# Side-chain swaps in a minibinder for a bacterial nucleotidyltransferase

The target is a nucleotidyltransferase from Gammaproteobacteria, or possibly one domain of it. Its site combines loops bearing prolines, leucines and aromatic residues with helical segments, one of them acidic. The binder is an 88-residue minibinder. All structures and effects on binding here are computed predictions, not measurements.

Target sequence: MTLPETSPQADQFGLPAHAIGCLKALFEKYPEIEKVTLYGSRAKGNYRHNSDIDLMLTAPTLSWRRFNNLELEIDDLLLPWKVDLALQHQVENQDLLEHVERVGVRVL

Starting binder: HLSEEEERRLREREFWEQYRRWLEAWRRIREILRERGIDLDKLRSLGRSEIEYYGDDVLIRRRYRYGDRVITLEVEMDRDGNAIIRIR

Structure prediction before any mutation:
């Protein structure tokens, strides 16, 4: 069965819906997270099958301790892709922020 | 000759199948640990997973503390879905 176009974010990202769902369930445990945006090659559609999962968190009140705990929980998902998690308010690179605004796909 | 779109869909299907086999490999590891009398709720991670890529192959290694022991779990999978499981 071909992947339905009514779930294009998962299909467009080259990631199984189950993997996306696991990530979303973890993020929902953190009320500090206002938004999660997927960017990079998976958002642009030029990814390789082993491309990283690049995610930006909009979470200005998230403490370093809880951020580190979130990263450990993501690691426990045992995904076969590296998840690269960035905190938006700590990003100084304006080109990156503009890239995310232009091509990012909200996943939470 | 497949079109570019058909080729892309076949690659996506291969990704999903590899992911399913990946999940099955880890499910099998958990079954083996339970058969050995290891309480999965008492495993304590010893840091981040080590993830290595070489071509289309992936290896993940996790280390856990279990009481006074260190348990190392590895899954290595090639692009064809052949998986090697190691528990040390």
């Amino acid at each position: 069965m071909t992947l339905p176009e009514t779930s294009p974010q998962a299909d467009q990202f080259g990631l199984p819906a189950h993997a996306i769902g696991c990530l979303k369930a973890l993020f929902e445990k953190y009320p500090e997270i206002e938004k999660v945006t997927l960017y990079g090659s998976r958002a642009k559609g030029n990814y390789r099958h082993n491309s990283d999962i690049d995610l930006m968190l909009t979470a200005p009140t998230l403490s370093w301790r809880r951020f580190n705990n979130l990263e450990l929980e993501i690691d426990d998902l045992l995904l076969p892709w590296k998840v690269d998690l960035a905190l938006q308010h700590q990003v100084e690179n304006q080109d990156l922020l503009e890239h995310v605004e232009r091509v990012g796909v909200r996943v939470l | 000759h497949l079109s570019e779109e058909e080729e892309r869909r076949l690659r996506e299907r291969e990704f999903w199948e590899q992911y399913r086999r990946w999940l099955e490999a880890w499910r099998r590891i958990r079954e083996i640990l339970r058969e050995r009398g290891i309480d999965l709720d008492k495993l304590r991670s010893l840091g981040r997973s080590e993830i290595e890529y070489y071509g289309d192959d992936v290896l993940i290694r996790r280390r856990y503390r279990y009481g006074d022991r260190v348990i190392t779990l590895e899954v290595e999978m090639d692009r064809d879905g052949n998986a090697i499981i190691r528990i040390r």

Each variant is made from, and compared with, the incumbent, meaning the best design so far.

## Glutamine 18 to histidine

Gln18, in the binder's first helix, grazes target His49. Is the binder predicted to be worse with histidine here?

Result: Yes, it is predicted to bind worse, and the starting design stays. No reliable pose emerges, so the contacts cannot explain why.

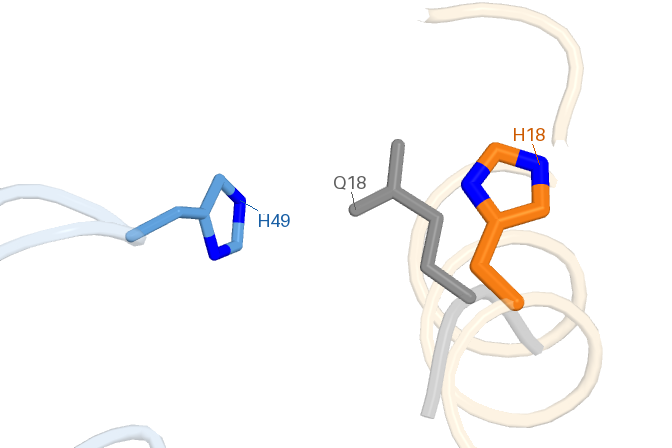
Glutamine 18 (gray) to histidine (orange), beside target His49 (blue). Here and below, any dashes link polar atoms that lie close in one sampled model; a bond that most other predictions lack is treated as absent in the text.

## Tryptophan 16 to methionine, leucine 23 to lysine

In the same helix, Trp16 rests against target Leu3 and Pro16, while Leu23 brushes target His18. You need predicted binding at least as good as the incumbent's. Does this variant clear that bar?

Result: No, it falls short and is dropped. Its placement is uncertain. Losing a broad ring or adding a charge could be responsible.

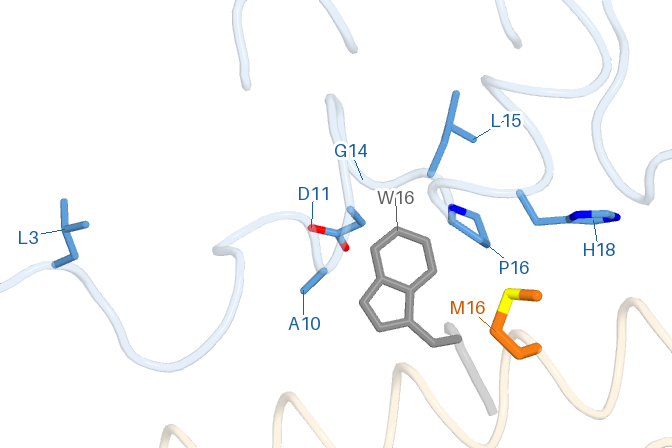
Tryptophan 16 to methionine, with target Leu3, Pro16 and His18.

## Arginine 48 to asparagine

Arg48, in a binder loop, lies against target Glu71 and forms a salt bridge with it. Is this swap's predicted effect on affinity enhancing, neutral or detrimental?

Result: Detrimental, so arginine stays. No dependable pose is found, but short, uncharged asparagine presumably cannot replace the charge pairing.

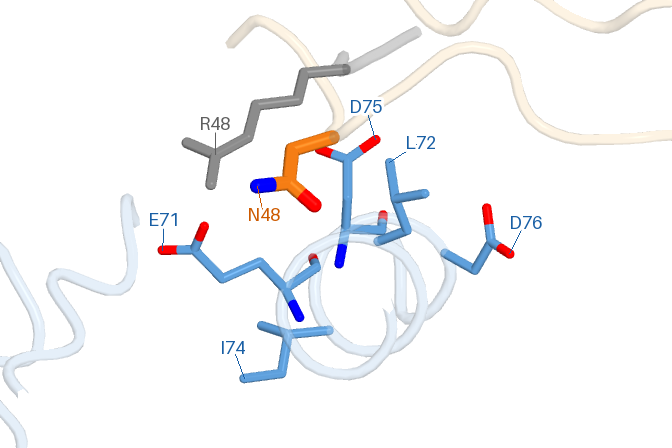
Arginine 48 to asparagine, overlaid on the earlier pose near target Glu71 and Asp75.

## Isoleucine 51 to alanine

Ile51, on the binder's first strand, leans on target Lys82. Would you keep the alanine variant or drop it?

Result: Drop it; predicted binding suffers. The pose is unresolved, though a lone methyl group is probably too small to preserve the packing.

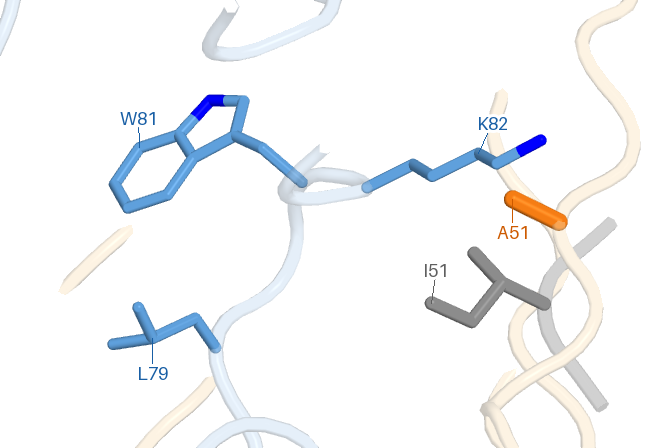
Isoleucine 51 to alanine, with target Leu79, Trp81 and Lys82.

## Arginine 9 to tyrosine

Arg9, early in the binder's first helix, has no lasting target contact. Is tyrosine a predicted upgrade or downgrade?

Result: Neither; it is a sideways move, and the incumbent stays. Binder Trp16 gains contact with target Pro8, but Tyr9 finds no steady partner, suggesting that it lies outside the interface.

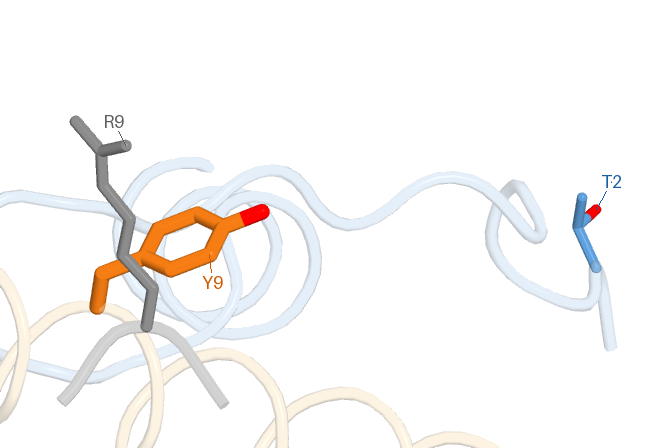
Arginine 9 to tyrosine, with target Thr2.

## Tyrosine 19 to tryptophan, valine 58 to isoleucine

The binder's helical Tyr19 nestles among target Pro16, His18, Ala19, Leu79, Pro80 and Trp81, hydrogen bonding to His18. Val58, on its second strand, skims target Pro80. Which label fits the prediction: beneficial, detrimental or neutral?

Result: Detrimental, and neither swap is kept. No clear pose emerges. Tryptophan may be too bulky for tyrosine's niche, although the swaps' effects cannot be separated.

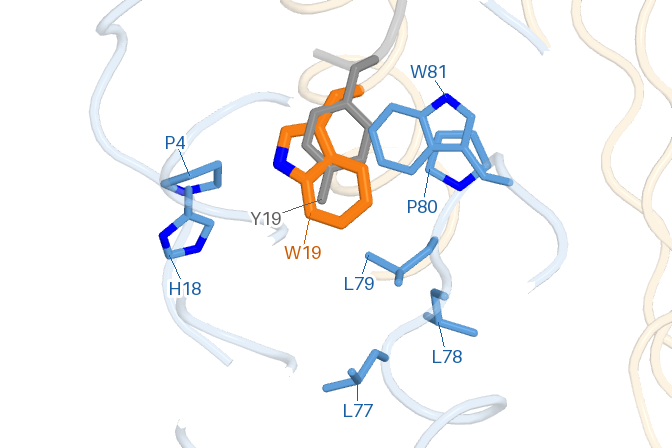
Tyrosine 19 to tryptophan, with target His18, Pro80 and Trp81.

## Arginine 11 to asparagine, glutamine 18 to tryptophan

In the binder's first helix, Arg11 makes no steady target contact and Gln18 only grazes target His49. Is predicted binding worse after these swaps?

Result: No, it is far better, and this variant becomes the incumbent. Trp18 packs against target Pro80, Asn11 has no regular partner, and binder Arg62 loses its packing with target Leu78. Aromatic rings pair well with proline, making Trp18 a plausible contributor, but neither swap is tested alone.

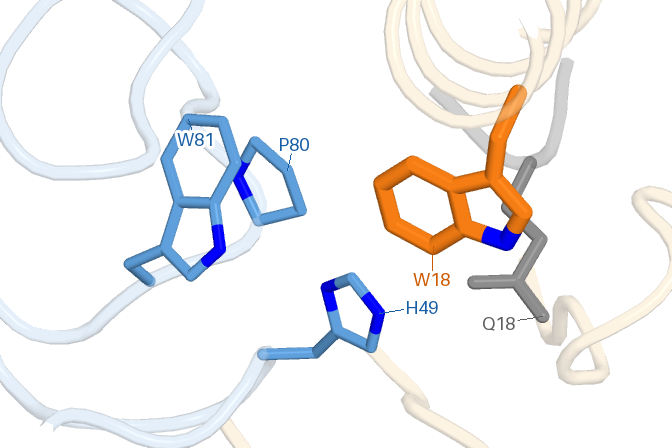
Glutamine 18 to tryptophan, with target His49, Pro80 and Trp81.

## Tryptophan 18 to leucine, tryptophan 22 to isoleucine

Both of these binder tryptophans reach from the first helix to target Pro80, and Trp22 hydrogen bonds to the backbone of target Leu78. Is the variant expected to at least match the incumbent?

Result: No, it falls far short and is discarded. Both replacements still touch Pro80, but the pose shifts and binder Tyr19 loses its hydrogen bond to target His18. Smaller side chains that cannot donate a hydrogen bond probably anchor the helix less well.

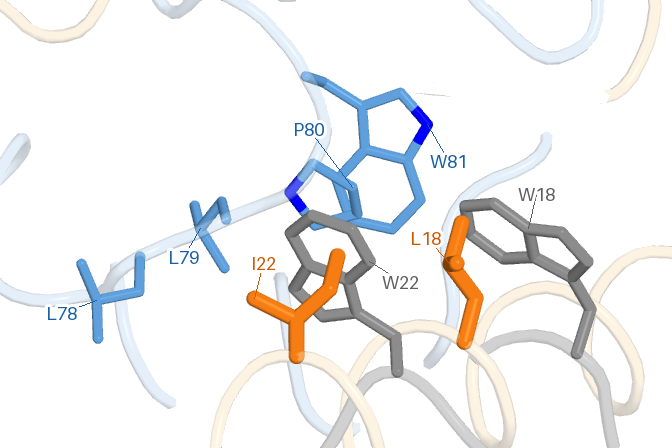
Tryptophan 18 to leucine and tryptophan 22 to isoleucine, with target Leu78 through Trp81.

## Arginine 20 to valine, serine 45 to aspartate

The binder's helical Arg20 rests on target Leu3, and its loop residue Ser45 brushes target Asp76. How would you classify the modelled effect on affinity: enhancing, neutral or detrimental?

Result: Neutral, so the incumbent stays. Val20 has no stable contact, and Asp45 sits near the like-charged Asp76. Target Asp75 trades a salt bridge with binder Arg62 for one with Arg48, a rearrangement that may help accommodate the charge.

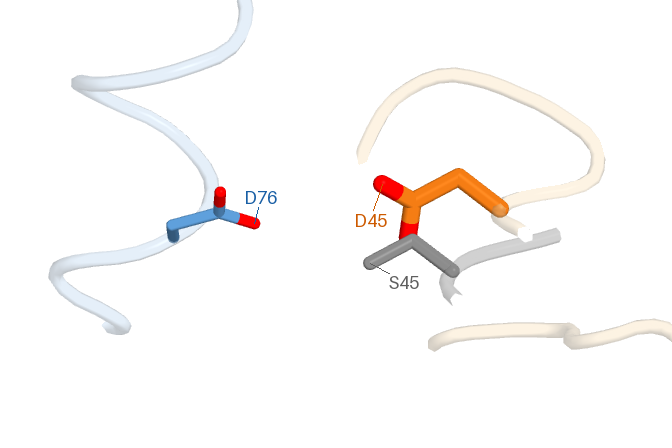
Serine 45 to aspartate, beside target Asp76.

## Tyrosine 19 to glutamate, arginine 62 to glutamine

Binder Tyr19 contacts target Pro16, His18, Pro80 and Trp81. Arg62, on the binder's second strand, forms salt bridges with target Asp75 and Asp76 and hydrogen bonds to Asp75's backbone. Keep this variant or drop it?

Result: Drop it; predicted binding suffers greatly, with no trustworthy pose. Putting a charge in a largely nonpolar niche and removing the aspartates' partner could both contribute.

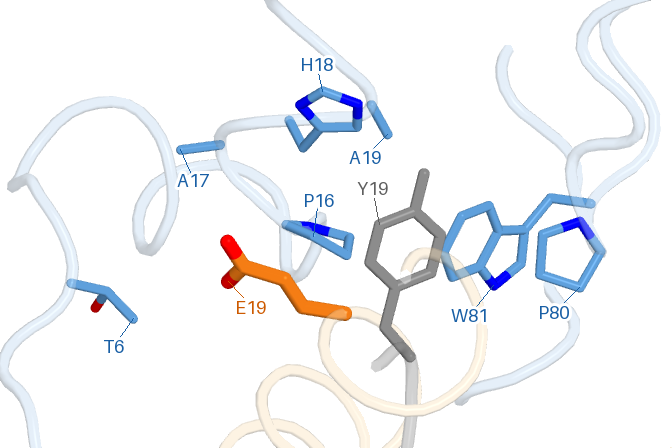
Tyrosine 19 to glutamate, with target Pro16, His18, Pro80 and Trp81.

## Serine 45 to glutamate

Ser45, in a binder loop, lightly touches target Asp76. For predicted binding, is glutamate an upgrade or a downgrade?

Result: A downgrade, so serine stays. Glu45 packs against target Leu72 but approaches both Asp75 and Asp76. Its longer reach may cause more repulsion than the earlier aspartate, which nears only Asp76.

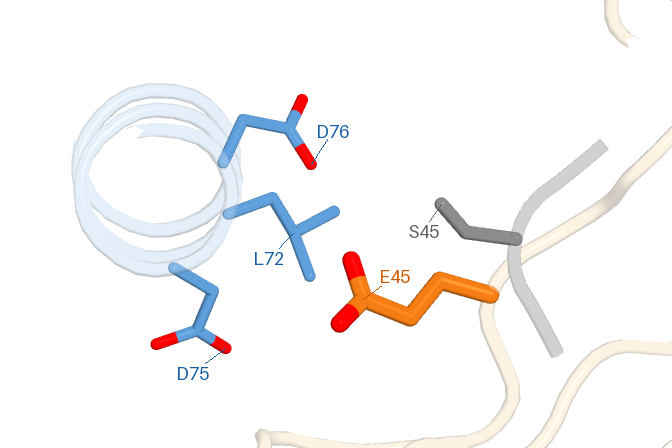
Serine 45 to glutamate, with target Leu72, Asp75 and Asp76.

## Glutamate 12 to histidine, tyrosine 19 to methionine

Along the binder's first helix, Glu12 skims target Asp11, while Tyr19 fills its niche and hydrogen bonds to target His18. Is this pair predicted to be beneficial, detrimental or neutral?

Result: Strongly detrimental, and it is set aside. The pose is uncertain. Methionine lacks tyrosine's ring and hydroxyl, a likely cost, though His12 may share the blame.

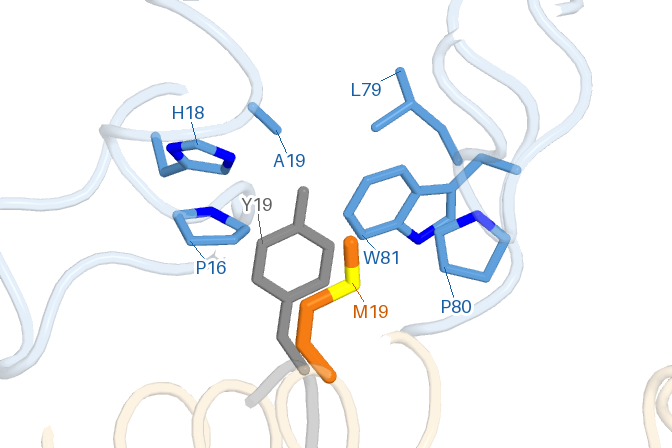
Tyrosine 19 to methionine, with target Pro16, His18 and Trp81.

## Tyrosine 19 to histidine

Binder Tyr19, which packs among target Pro16, His18, Pro80 and Trp81, now changes alone. Is the variant predicted to bind worse than the incumbent?

Result: Yes, far worse, so tyrosine stays. No convincing pose is found. A smaller, more polar ring probably cannot reproduce tyrosine's packing and hydrogen-bond reach.

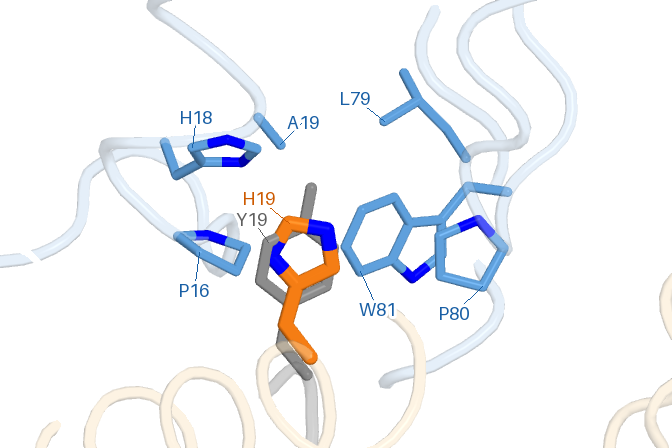
Tyrosine 19 to histidine, overlaid on the earlier pose among target Pro16, His18, Pro80 and Trp81.

## Tryptophan 18 to phenylalanine, leucine 23 to serine

From the binder's first helix, Trp18 meets target Pro80 and Leu23 meets target His18. With the incumbent's predicted binding as the bar, does this variant clear it?

Result: No, it misses by a wide margin and is dropped. Its placement is unreliable. Both swaps remove nonpolar surface, so either could account for the loss.

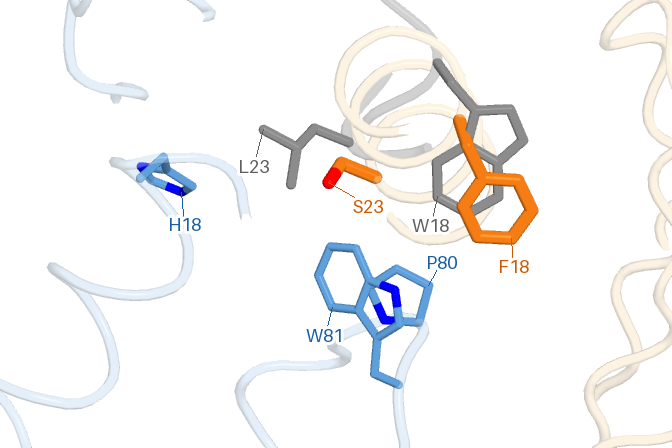
Tryptophan 18 to phenylalanine and leucine 23 to serine, with target His18, Pro80 and Trp81.

## Arginine 20 to phenylalanine, arginine 48 to lysine

Binder Arg20 touches target Leu3. The binder's loop residue Arg48 lies along target Glu71, Leu72 and Asp75, pairing its charge with Glu71. Is the computed effect on affinity enhancing, neutral or detrimental?

Result: Neutral, and neither swap carries forward. Phe20 meets target Pro4, while Lys48 retains the salt bridge and the Asp75 contact. Given the earlier loss with asparagine, positive charge appears to matter at position 48.

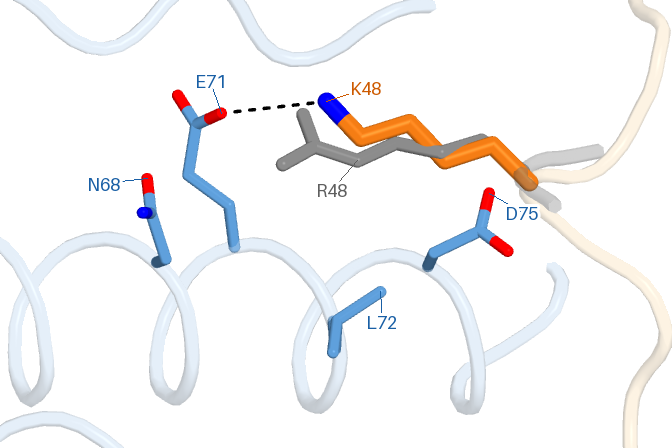
Arginine 48 to lysine, with target Glu71, Leu72 and Asp75.

## Arginine 20 to methionine

Arg20, in the binder's first helix, packs against target Leu3. Would you keep the methionine variant or drop it?

Result: Keep it; predicted binding improves, making this the incumbent. Met20 settles on target Pro4, and binder Trp16 gains target Pro8. A flexible, nonpolar chain may suit this loop, but both contacts also appear in neutral variants, so they do not fully explain the gain.

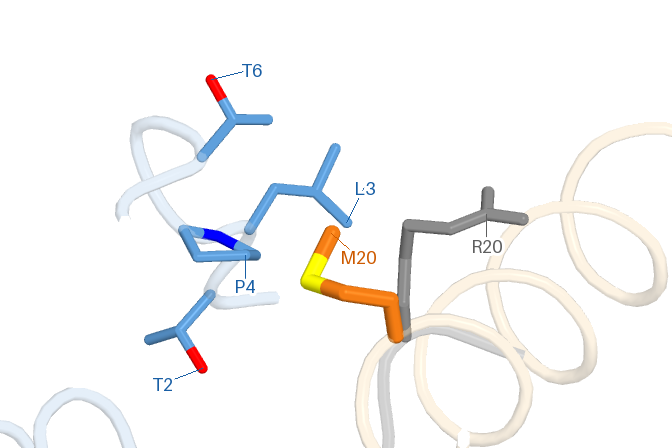
Arginine 20 to methionine, with target Thr2, Leu3, Pro4 and Thr6.

## Tryptophan 18 to threonine, serine 49 to arginine

Binder Trp18 now contacts target His49 and Pro80. Ser49, in a binder loop, hydrogen bonds to target Asp75 through both backbone and side chain. Is this pair a predicted upgrade or downgrade?

Result: A large downgrade, so the incumbent stays. Thr18 makes no persistent contact. Arg49 holds on to Asp75 and bonds to the backbones of target Leu79 and Trp81, but binder Tyr53, Gly55 and Arg62 lose hydrogen bonds. Lost tryptophan packing, disruption by arginine, or both may outweigh the new bonds.

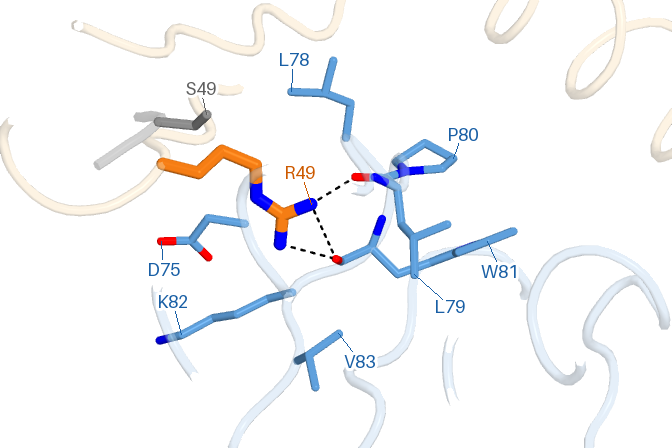
Serine 49 to arginine, with target Asp75, Leu79 and Trp81.

## Leucine 23 to lysine

In the incumbent's first helix, Leu23 rests on target Pro4. Which label would you predict for lysine: beneficial, detrimental or neutral?

Result: Strongly detrimental in the prediction, so leucine stays. Lys23 merely grazes target Leu77, and binder Phe15 loses target Leu15. A charged side chain seems a poor substitute for leucine's nonpolar packing.

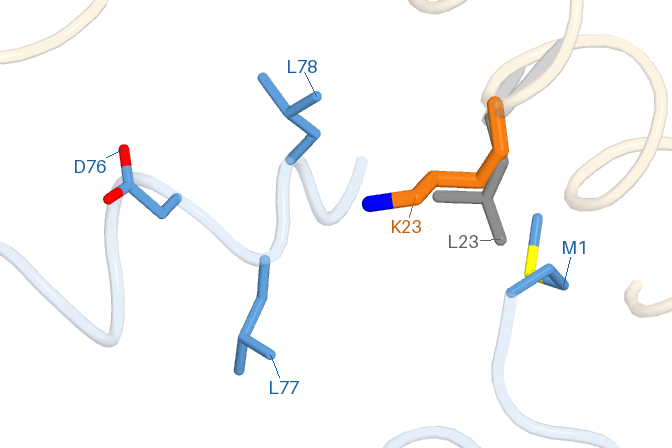
Leucine 23 to lysine, with the old binder overlaid on the new pose near target Asp76, Leu77 and Leu78.

## Isoleucine 60 to methionine

Ile60, on the binder's second strand, only just reaches target Leu78, Leu79 and Pro80. Is the binder predicted to be worse with methionine?

Result: No, it is predicted to bind better and becomes the incumbent. Met60 packs against Leu78, probably helped by its longer, unbranched chain. Binder Tyr53 gains a hydrogen bond to target Trp81 while losing one to the backbone of target Lys82, and binder Tyr19 gives up its packing with target Pro80.

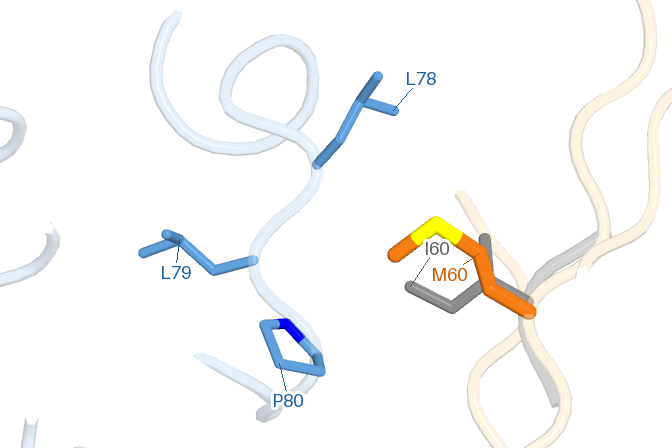
Isoleucine 60 to methionine, with target Leu78, Leu79 and Pro80.

## The best design overall

The top-ranked design carries arginine 11 to asparagine, glutamine 18 to tryptophan, arginine 20 to methionine and isoleucine 60 to methionine. It is predicted to bind far better than the start, with a confidently modelled interface.

Final binder: HLSEEEERRLNEREFWEWYMRWLEAWRRIREILRERGIDLDKLRSLGRSEIEYYGDDVLMRRRYRYGDRVITLEVEMDRDGNAIIRIR

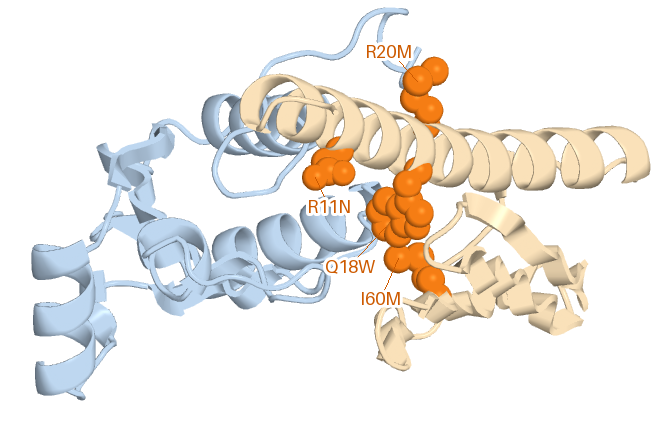
The whole final complex, with the target pale blue, the binder pale orange and side chains that differ from the start as orange spheres.

## What this target wants from a binder

The predictions favor an aromatic helix face against the target's proline-bearing loops. Binder Tyr19 meets target Pro16, His18 and Trp81, and every variant replacing it ranks lower. Binder Trp18 and Trp22 both pack against target Pro80, with binder Phe15 and Trp16 extending the face, although the evidence for these tryptophans comes from paired swaps and Phe15 is never varied.

Around that core, the predictions favor nonpolar binder side chains with enough reach: Met20 and Leu23 by target Pro4, Ile51 by target Lys82, and Met60 by target Leu78. At the target's acidic Glu71, Asp75 and Asp76, they favor arginine or lysine at binder position 48, accompanied in the best design by Arg62 and the hydrogen-bonding Ser49.

The changes to avoid, on these predictions, are shrinking the aromatic residues or Ile51, putting lysine at position 23, removing the positive charge at 48, and extending a glutamate from 45 toward the target's aspartates.